The binder covers a patch of a Bacillaceae response regulator where exposed hydrophobic side chains on a helix meet neighboring loops, with charged residues around the rim. Two of the binder's helices lie across this surface.

Target sequence: MGKKMMYIVDDQMGIRFLLKEIILDAGYEVKEFENGQDMLKECETGQPAFVFVDYNMPFMNGRQVAEELEKRFGEETGVCIMSGFTIQETDLKETPSNVKKFLEKPFDVAEIKSLLKQHVSQDVQ

Starting binder sequence: SLSEELAKLVEKKAKKYAKQVKQIKKIVKRRAKESEDEDEEEAEKRAKKLIKKIEKFGEEQFYEFPKELGLDEEAAEAGIELFKAYLNQ

A model of the two together, with the target as the first chain:
């Protein structure tokens, strides 16, 4: 069976499309969400291996999404928070332990693949 | 000056967005040549459709970046032209 499932949470369809192509090429499956609430509802019946989430979203920002994922899955599901501007660490006081990376957009292929290789186990068994 | 610093930022971003688009286009072209589940002609046709979407979304993505920085429409248009120029290098 086997391909691990990645979630993308971003309200911009174009960004989800571009990131999805990279993740598919890395050998993973993808589910897309426009907001954190819909993604967290999906988490009631499944667990992603890793989540890419936009920082600037209405109602529930990327840090809040990471906090909810931490409550549910601890560090078993890693999180990458993405932003169109440079996020300073002082803007993210008390970063949840599951956040593995802050990425400034635009992401590139090497960055995404390196992140996944570093923080997502492949099914080699 | 601020205006000069902003122009440098816009140019830097345009280069990065162009690079992203080029990289993803390479992925799609390579996957089409390596596909075992489709004949070569159908895989190439699907790849061409994906490449058009990649170019479209790459351009739209850059238009949103200037808005996040509060850039006016004129600065955004200049950035898009730089992005297109870097795509064709």
């Amino acid at each position: 069976m086997g391909k691990k499932m990645m979630y993308i949470v971003d309200d911009q369809m174009g960004i989800r499309f571009l990131l999805k192509e990279i993740i598919l090429d890395a050998g993973y499956e993808v589910k897309e969400f426009e907001n954190g609430q819909d993604m967290l509802k999906e988490c009631e019946t499944g667990q992603p291996a890793f989540v890419f989430v936009d920082y600037n979203m209405p109602f529930m920002n990327g840090r809040q999404v990471a906090e909810e994922l931490e409550k549910r899955f601890g560090e078993e599901t890693g999180v990458c928070i993405m932003s169109g501007f440079t996020i300073q660490e002082t803007d993210l006081k008390e970063t949840p332990s599951n956040v593995k990376k802050f990425l400034e957009k635009p992401f590139d292929v090497a960055e995404i693949k390196s992140l996944l290789k570093q923080h997502v186990s492949q099914d080699v068994q | 000056s601020l205006s000069e610093e902003l122009a440098k930022l816009v140019e830097k971003k345009a280069k990065k967005y162009a690079k992203q688009v080029k990289q993803i286009k390479k992925i799609v072209k390579r996957r089409a040549k390596e596909s075992e589940d489709e004949d070569e002609e159908e895989a190439e046709k699907r790849a061409k459709k994906l490449i058009k979407k990649i170019e479209k979304f790459g351009e739209e993505q850059f238009y949103e970046f200037p808005k996040e920085l509060g850039l006016d429409e004129e600065a955004a248009e200049a950035g898009i032209e730089l992005f297109k120029a870097y795509l064709n290098q």

All structures and binding effects here are computed predictions, not laboratory measurements. Each trial makes replacements in the binder and is compared with the parent sequence, the best design up to that point.

Q: In trial 1, do K19D, I24F, R31E and F65P hurt predicted binding?

A: Yes, badly. The binder shifts its pose. Its Phe24 meets target Phe17 and Leu18, whereas Ile24 lay against Leu18, Glu21 and Ile22. Reversing the charge at binder position 31 removes a salt bridge to target Glu21, and Pro65 may disrupt the second helix.

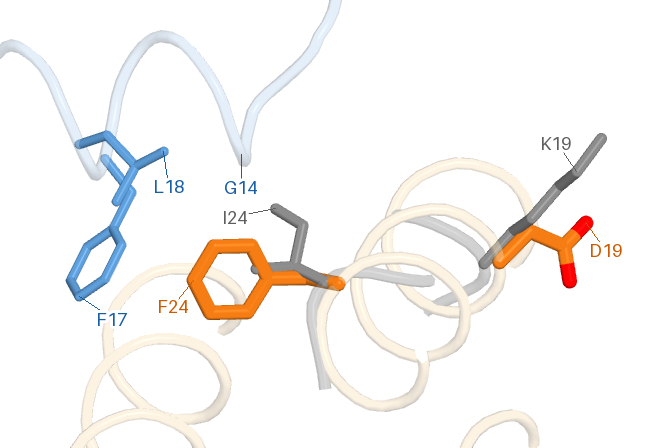
I24F and K19D near target Gly14, Phe17 and Leu18, with the old binder laid onto the new pose, old side chains gray, new ones orange and target residues blue. In every panel, a dashed line is a polar contact in that particular model; some don't hold up in repeat predictions, and the text doesn't count them.

Q: In trial 2, is it true that I24L, Q61Y and E64D would leave predicted binding unaffected?

A: No, it would drop. Binder Leu24 keeps isoleucine's partners, and Tyr61 adds target Lys105 to its contact with Ile15. Binder Gln20 slips off target Phe107, but the cause of the decline is unclear.

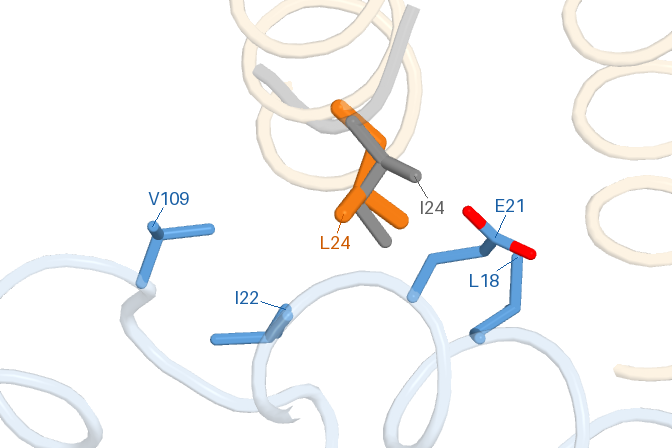
I24L beside target Leu18, Glu21, Ile22 and Val109.

Q: In trial 3, do Y17L, R30F, R31E and Q61M weaken modelled binding?

A: Yes, severely. The model cannot place the binder reliably. The parent's Arg30 and Arg31 pair with target Asp25 and Glu21, so removing both positive charges plausibly contributes, as may losing the binder's Tyr17 ring beside target Pro106.

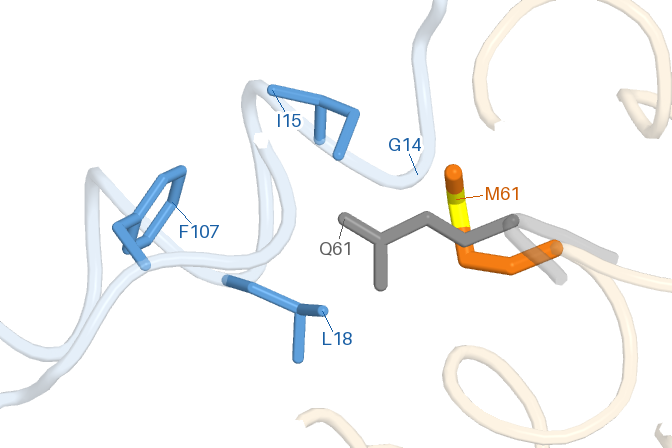
Q61M beside target Gly14, Ile15, Leu18 and Phe107.

Q: In trial 4, do E4K, G58A and E68K bring a predicted gain in affinity?

A: No, they reduce it. Binder Lys68 settles against target Phe85, Ala58 loses glycine's faint touch on target Leu18, and position 4 stays out of the interface. These small shifts do not explain the result.

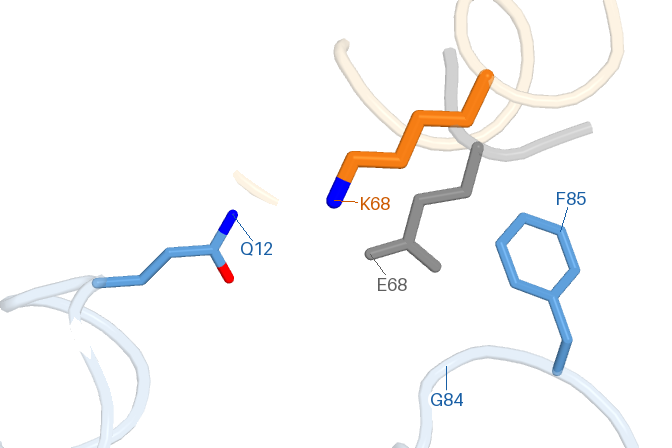
E68K beside target Gln12, Gly84 and Phe85.

Q: True or false: in trial 5, the R31Y, I54M, F57M, Q61W variant is predicted to outbind the parent sequence.

A: False, it falls far short. No dependable complex emerges. The replacements remove the salt bridge to target Glu21 and remodel the binder's hydrophobic cover over target Met13, Gly14, Ile15, Phe17 and Leu18, so blame cannot be assigned.

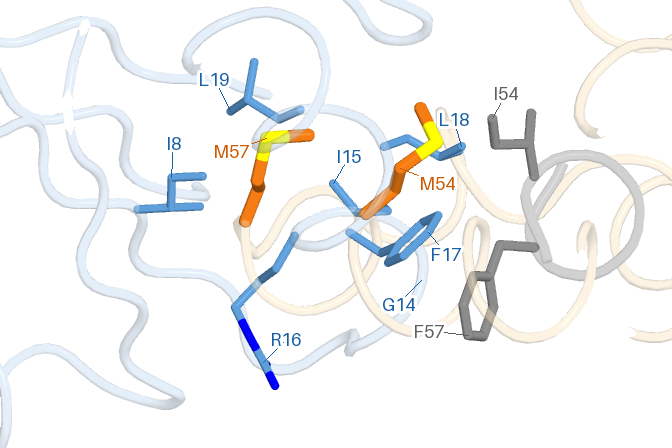
F57M and I54M near target Gly14, Phe17 and Leu18, with the variant laid onto the earlier design's pose.

Q: In trial 6, do Q20I, F57Q, Q61W and E68S hurt predicted binding?

A: Yes, greatly. The binder's position becomes uncertain. Its Gln57 would bring a polar amide to the hydrophobic patch that Phe57 covered, and Trp61 may be too bulky beside target Ile15.

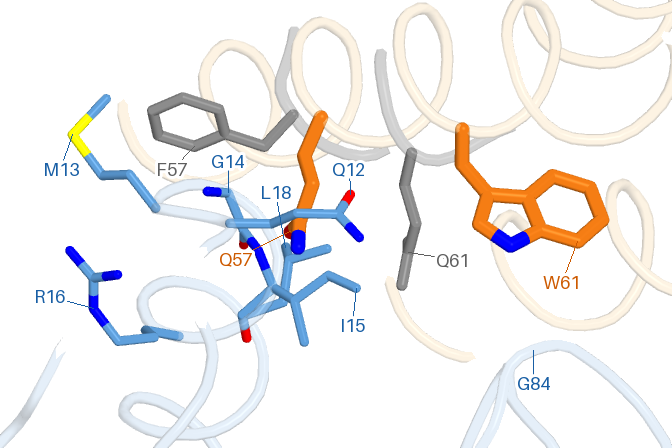
F57Q and Q61W near target Met13, Gly14, Ile15 and Leu18, with the variant laid onto the earlier design's pose.

Q: In trial 7, would Y17M, I24Y, L50W and E68A leave predicted binding unaffected?

A: No, it would drop sharply. There is no trustworthy arrangement to inspect. Large rings replace binder Ile24 and Leu50, which rested on target Leu18 and Phe17 respectively, so crowding is one possible cause.

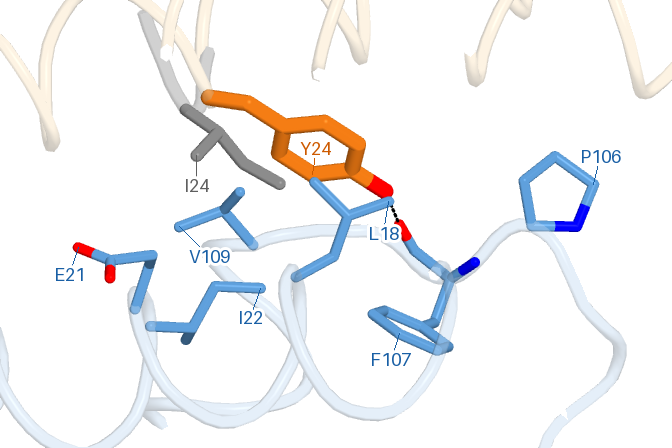
I24Y beside target Leu18, Glu21, Ile22 and Phe107.

Q: In trial 8, do Y17Q, I54L and G58S weaken modelled binding?

A: Yes, they do. Binder Gln17 still meets target Pro106, and Leu54 adds target Phe17 to its Leu18 contact. However, binder Gln20 loses its packing against target Pro106 and Phe107, and binder Ile27 leaves target Val109, suggesting a looser first helix.

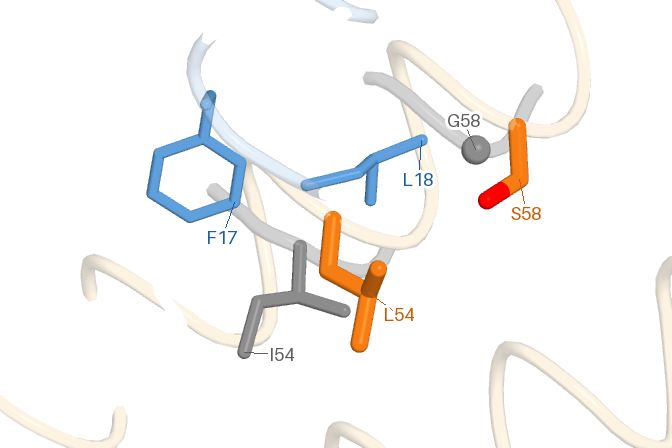
I54L and G58S beside target Phe17 and Leu18.

Q: In trial 9, do K13R, Q20K and F57Y bring a predicted gain in affinity?

A: No, they reduce it steeply. Binder Arg13 keeps the salt bridge to target Glu104 but loses the hydrogen bond to the Lys105 backbone. Binder Lys20 brings a charge beside target Phe107, while Tyr57 retains phenylalanine's partners. The contacts hardly account for so large a loss.

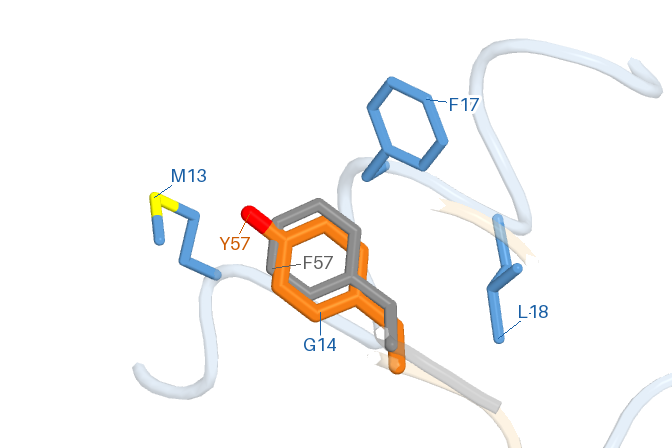
F57Y beside target Met13, Gly14, Phe17 and Leu18.

Q: True or false: in trial 10, the I24V, I27L, R31E, F57W variant is predicted to outbind the parent sequence.

A: False, it does far worse. The model finds no convincing placement. Binder Glu31 could repel target Glu21, Val24 offers less hydrophobic surface than isoleucine, and Trp57 may crowd the target helix.

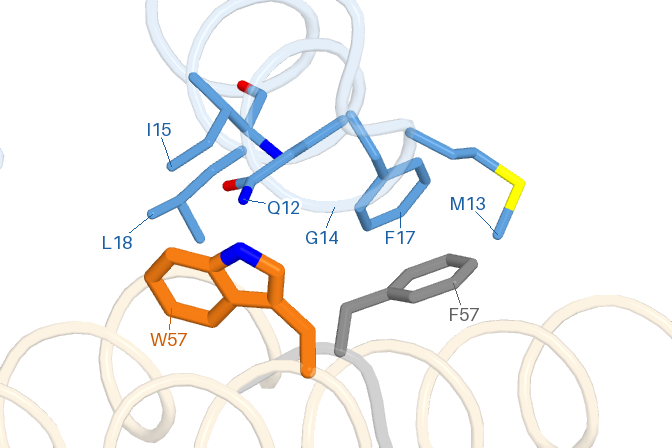
F57W beside target Met13, Gly14, Phe17 and Leu18.

Q: In trial 11, do Q20L, Q23E, K33L and E64N hurt predicted binding?

A: No, they help, and this variant becomes the parent sequence. Binder Leu20 rests against target Phe107, a hydrophobic match that may offset glutamine's lost backbone hydrogen bond. Binder Glu23 stays against target Val109 without its former hydrogen bond, while Leu33 and Asn64 contribute little contact. The binder's unchanged Gln61 gains a hydrogen bond to target Gln12. No single replacement can be credited.

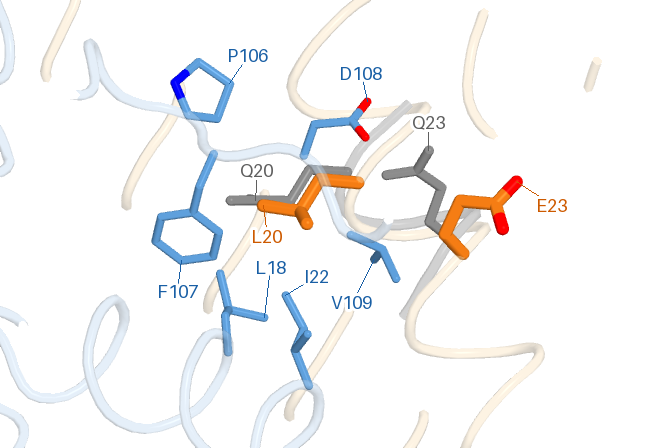
Q20L and Q23E beside target Pro106, Phe107, Asp108 and Val109.

Q: In trial 12, would K13N, K16N, R30H and Q61S leave predicted binding unaffected?

A: Yes, essentially, so the parent sequence stays. The salt bridges from binder positions 13 and 30 to target Glu104 and Asp25 disappear, while Ser61 hydrogen bonds to the backbone of target Gly14 and Ile15. Either those bridges matter little or the new bonds compensate.

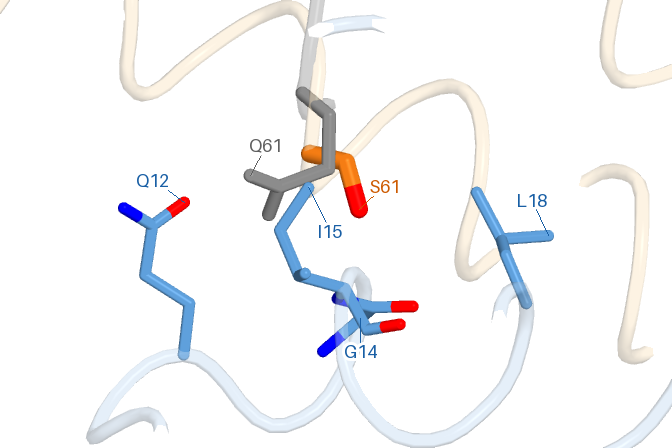
Q61S beside target Gln12, Gly14 and Ile15.

Q: In trial 13, do Y17N, I27L, L50Q and F57Y weaken modelled binding?

A: Yes, they do. Binder Gln50 gains a hydrogen bond to target Glu21, but Tyr57 lacks phenylalanine's contact with target Leu18, and binder Gln61 releases target Gln12. Polar side chains at binder positions 17 and 50 may be poorer partners for target Pro106 and Phe17.

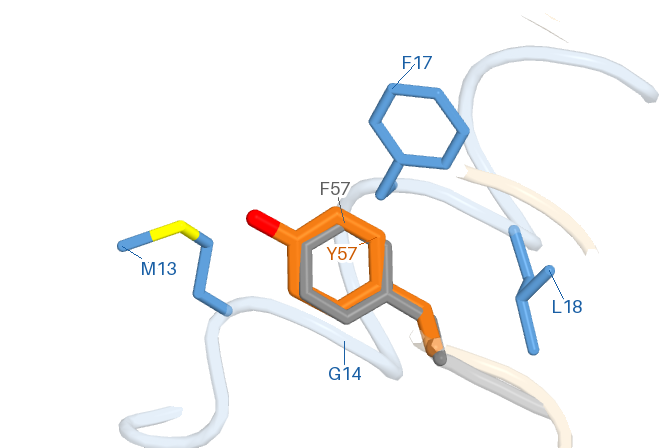
F57Y beside target Met13, Gly14, Phe17 and Leu18.

Q: In trial 14, do F57M, Q61A and F65W bring a predicted gain in affinity?

A: Yes, and this variant becomes the parent sequence. Binder Met57 covers target Met13, Gly14 and Phe17, though no longer Leu18. Binder Ala61 gives up the bond to target Gln12 but stays against Gly14 and Ile15, and Trp65 makes no lasting contact. Smaller side chains may let the helices sit closer. F57M also appeared in trial 5 alongside Trp61, so its neighbors may matter.

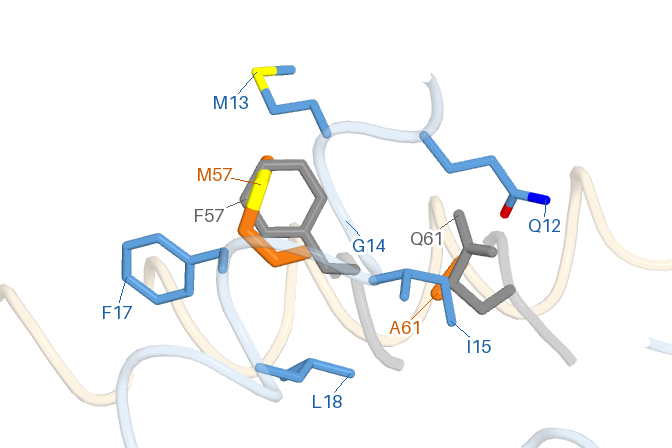
F57M and Q61A beside target Met13, Gly14, Ile15 and Phe17.

Q: True or false: in trial 15, the Y17N, R31E, M57D, L69I variant is predicted to outbind the parent sequence.

A: False, it trails by a wide margin. The binder cannot be positioned with confidence. Its Asp57 would put a charge on the hydrophobic patch, and its Glu31 could repel target Asp25, now the partner of the parent's Arg31.

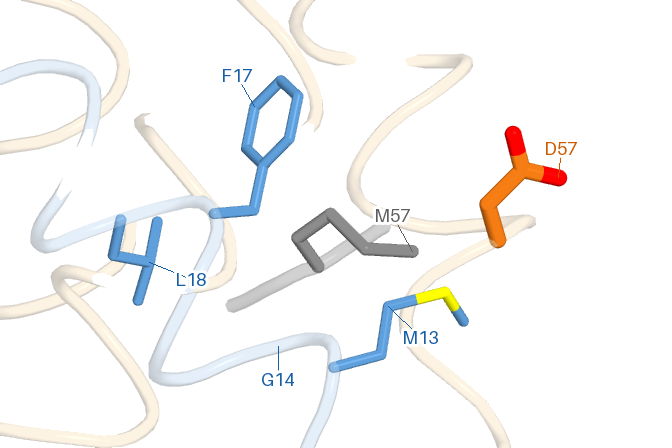
M57D near target Met13, Gly14 and Phe17, with the variant laid onto the earlier design's pose.

Q: In trial 16, do I24V, I27Y, I54L and G58A hurt predicted binding?

A: Yes, considerably. Binder Val24 keeps isoleucine's partners, and Tyr27 gains target Ile22 and a hydrogen bond to Lys113. Yet binder Leu50 leaves target Phe17 and Glu21, so the added bulk may disturb the overall fit.

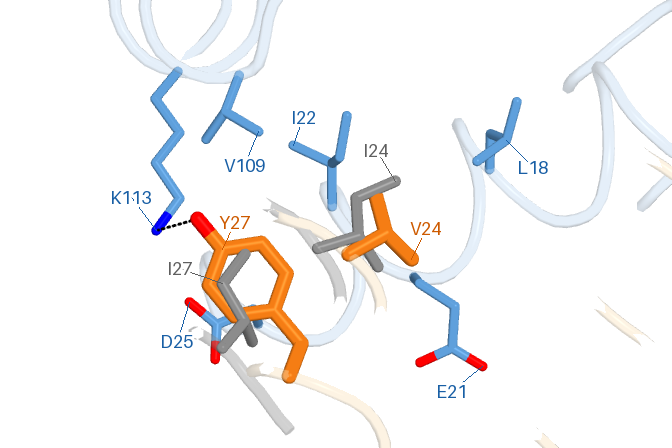
I24V and I27Y beside target Ile22, Asp25, Val109 and Lys113.

Q: In trial 17, would K13Y, I27R, M57H and E68Q leave predicted binding unaffected?

A: No, it would fall steeply. Binder Tyr13 trades the salt bridge to target Glu104 for a hydrogen bond. Binder Arg27 pairs with target Asp25 but abandons Val109, and His57 only grazes target Met13. Binder Gln68 loses the links that the parent's Glu68 now makes to target Gln12, Gly84 and Lys105. The hydrophobic losses probably contribute.

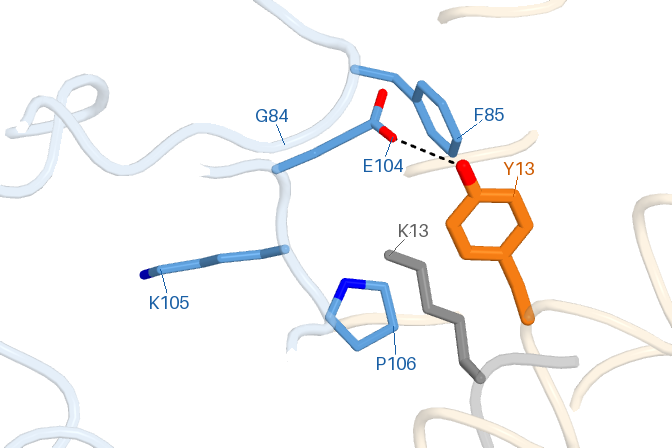
K13Y beside target Phe85, Glu104 and Pro106.

Q: In trial 18, do Y17H, I27R and E60G weaken modelled binding?

A: Yes, greatly. Binder Arg27 again exchanges target Val109 for a salt bridge to Asp25, and sits near the like-charged Lys113. Binder His17 merely brushes target Pro106, where tyrosine made firm contact, and Gly60 may destabilize the second helix.

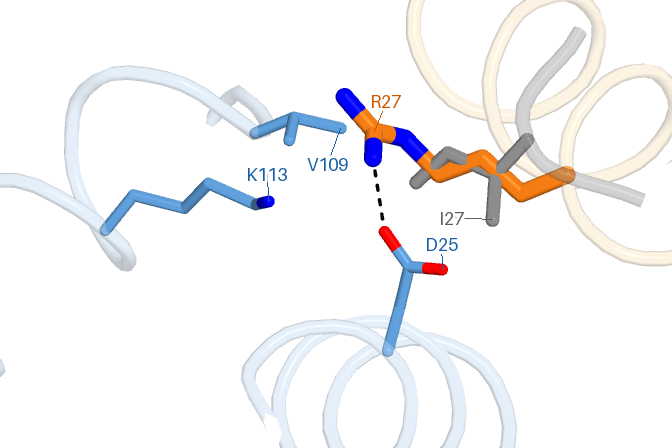
I27R beside target Asp25, Val109 and Lys113.

The best design is that of trial 14, carrying Q20L, Q23E, K33L, F57M, Q61A, E64N and F65W. It is predicted to bind far better than the starting binder, with a confidently modelled interface.

Final binder sequence: SLSEELAKLVEKKAKKYAKLVKEIKKIVKRRALESEDEDEEEAEKRAKKLIKKIEKMGEEAFYNWPKELGLDEEAAEAGIELFKAYLNQ

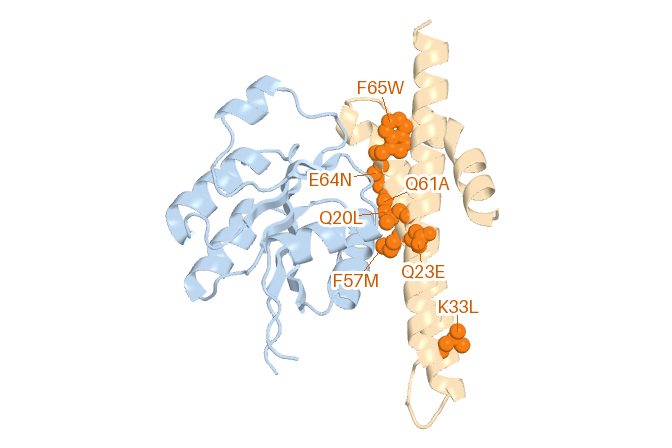
The final complex, with the target pale blue, the binder pale orange and side chains that differ from the start as orange spheres.

Since replacements always came in groups, the preferences at single positions are inferences. On the binder's first helix, the predictions favor a hydrophobic core: Tyr17 against target Pro106, Leu20 against Phe107, Ile24 against Leu18 and Ile22, and Ile27 against Val109. On the second, they favor Leu50 and Met57 over target Phe17, with a small residue at position 61 facing target Gly14 and Ile15.

At the rim, they favor binder Arg31 near target Glu21 and Asp25, and Glu68 near target Gln12 and Lys105. The salt bridges from binder Lys13 and Arg30 appear more negotiable. The predictions argue against an acid at binder position 31, rings at 24 or 61, arginine at 27, and polar or charged side chains at 57. Extra hydrogen bonds and salt bridges are not expected to make up for a disturbed hydrophobic fit.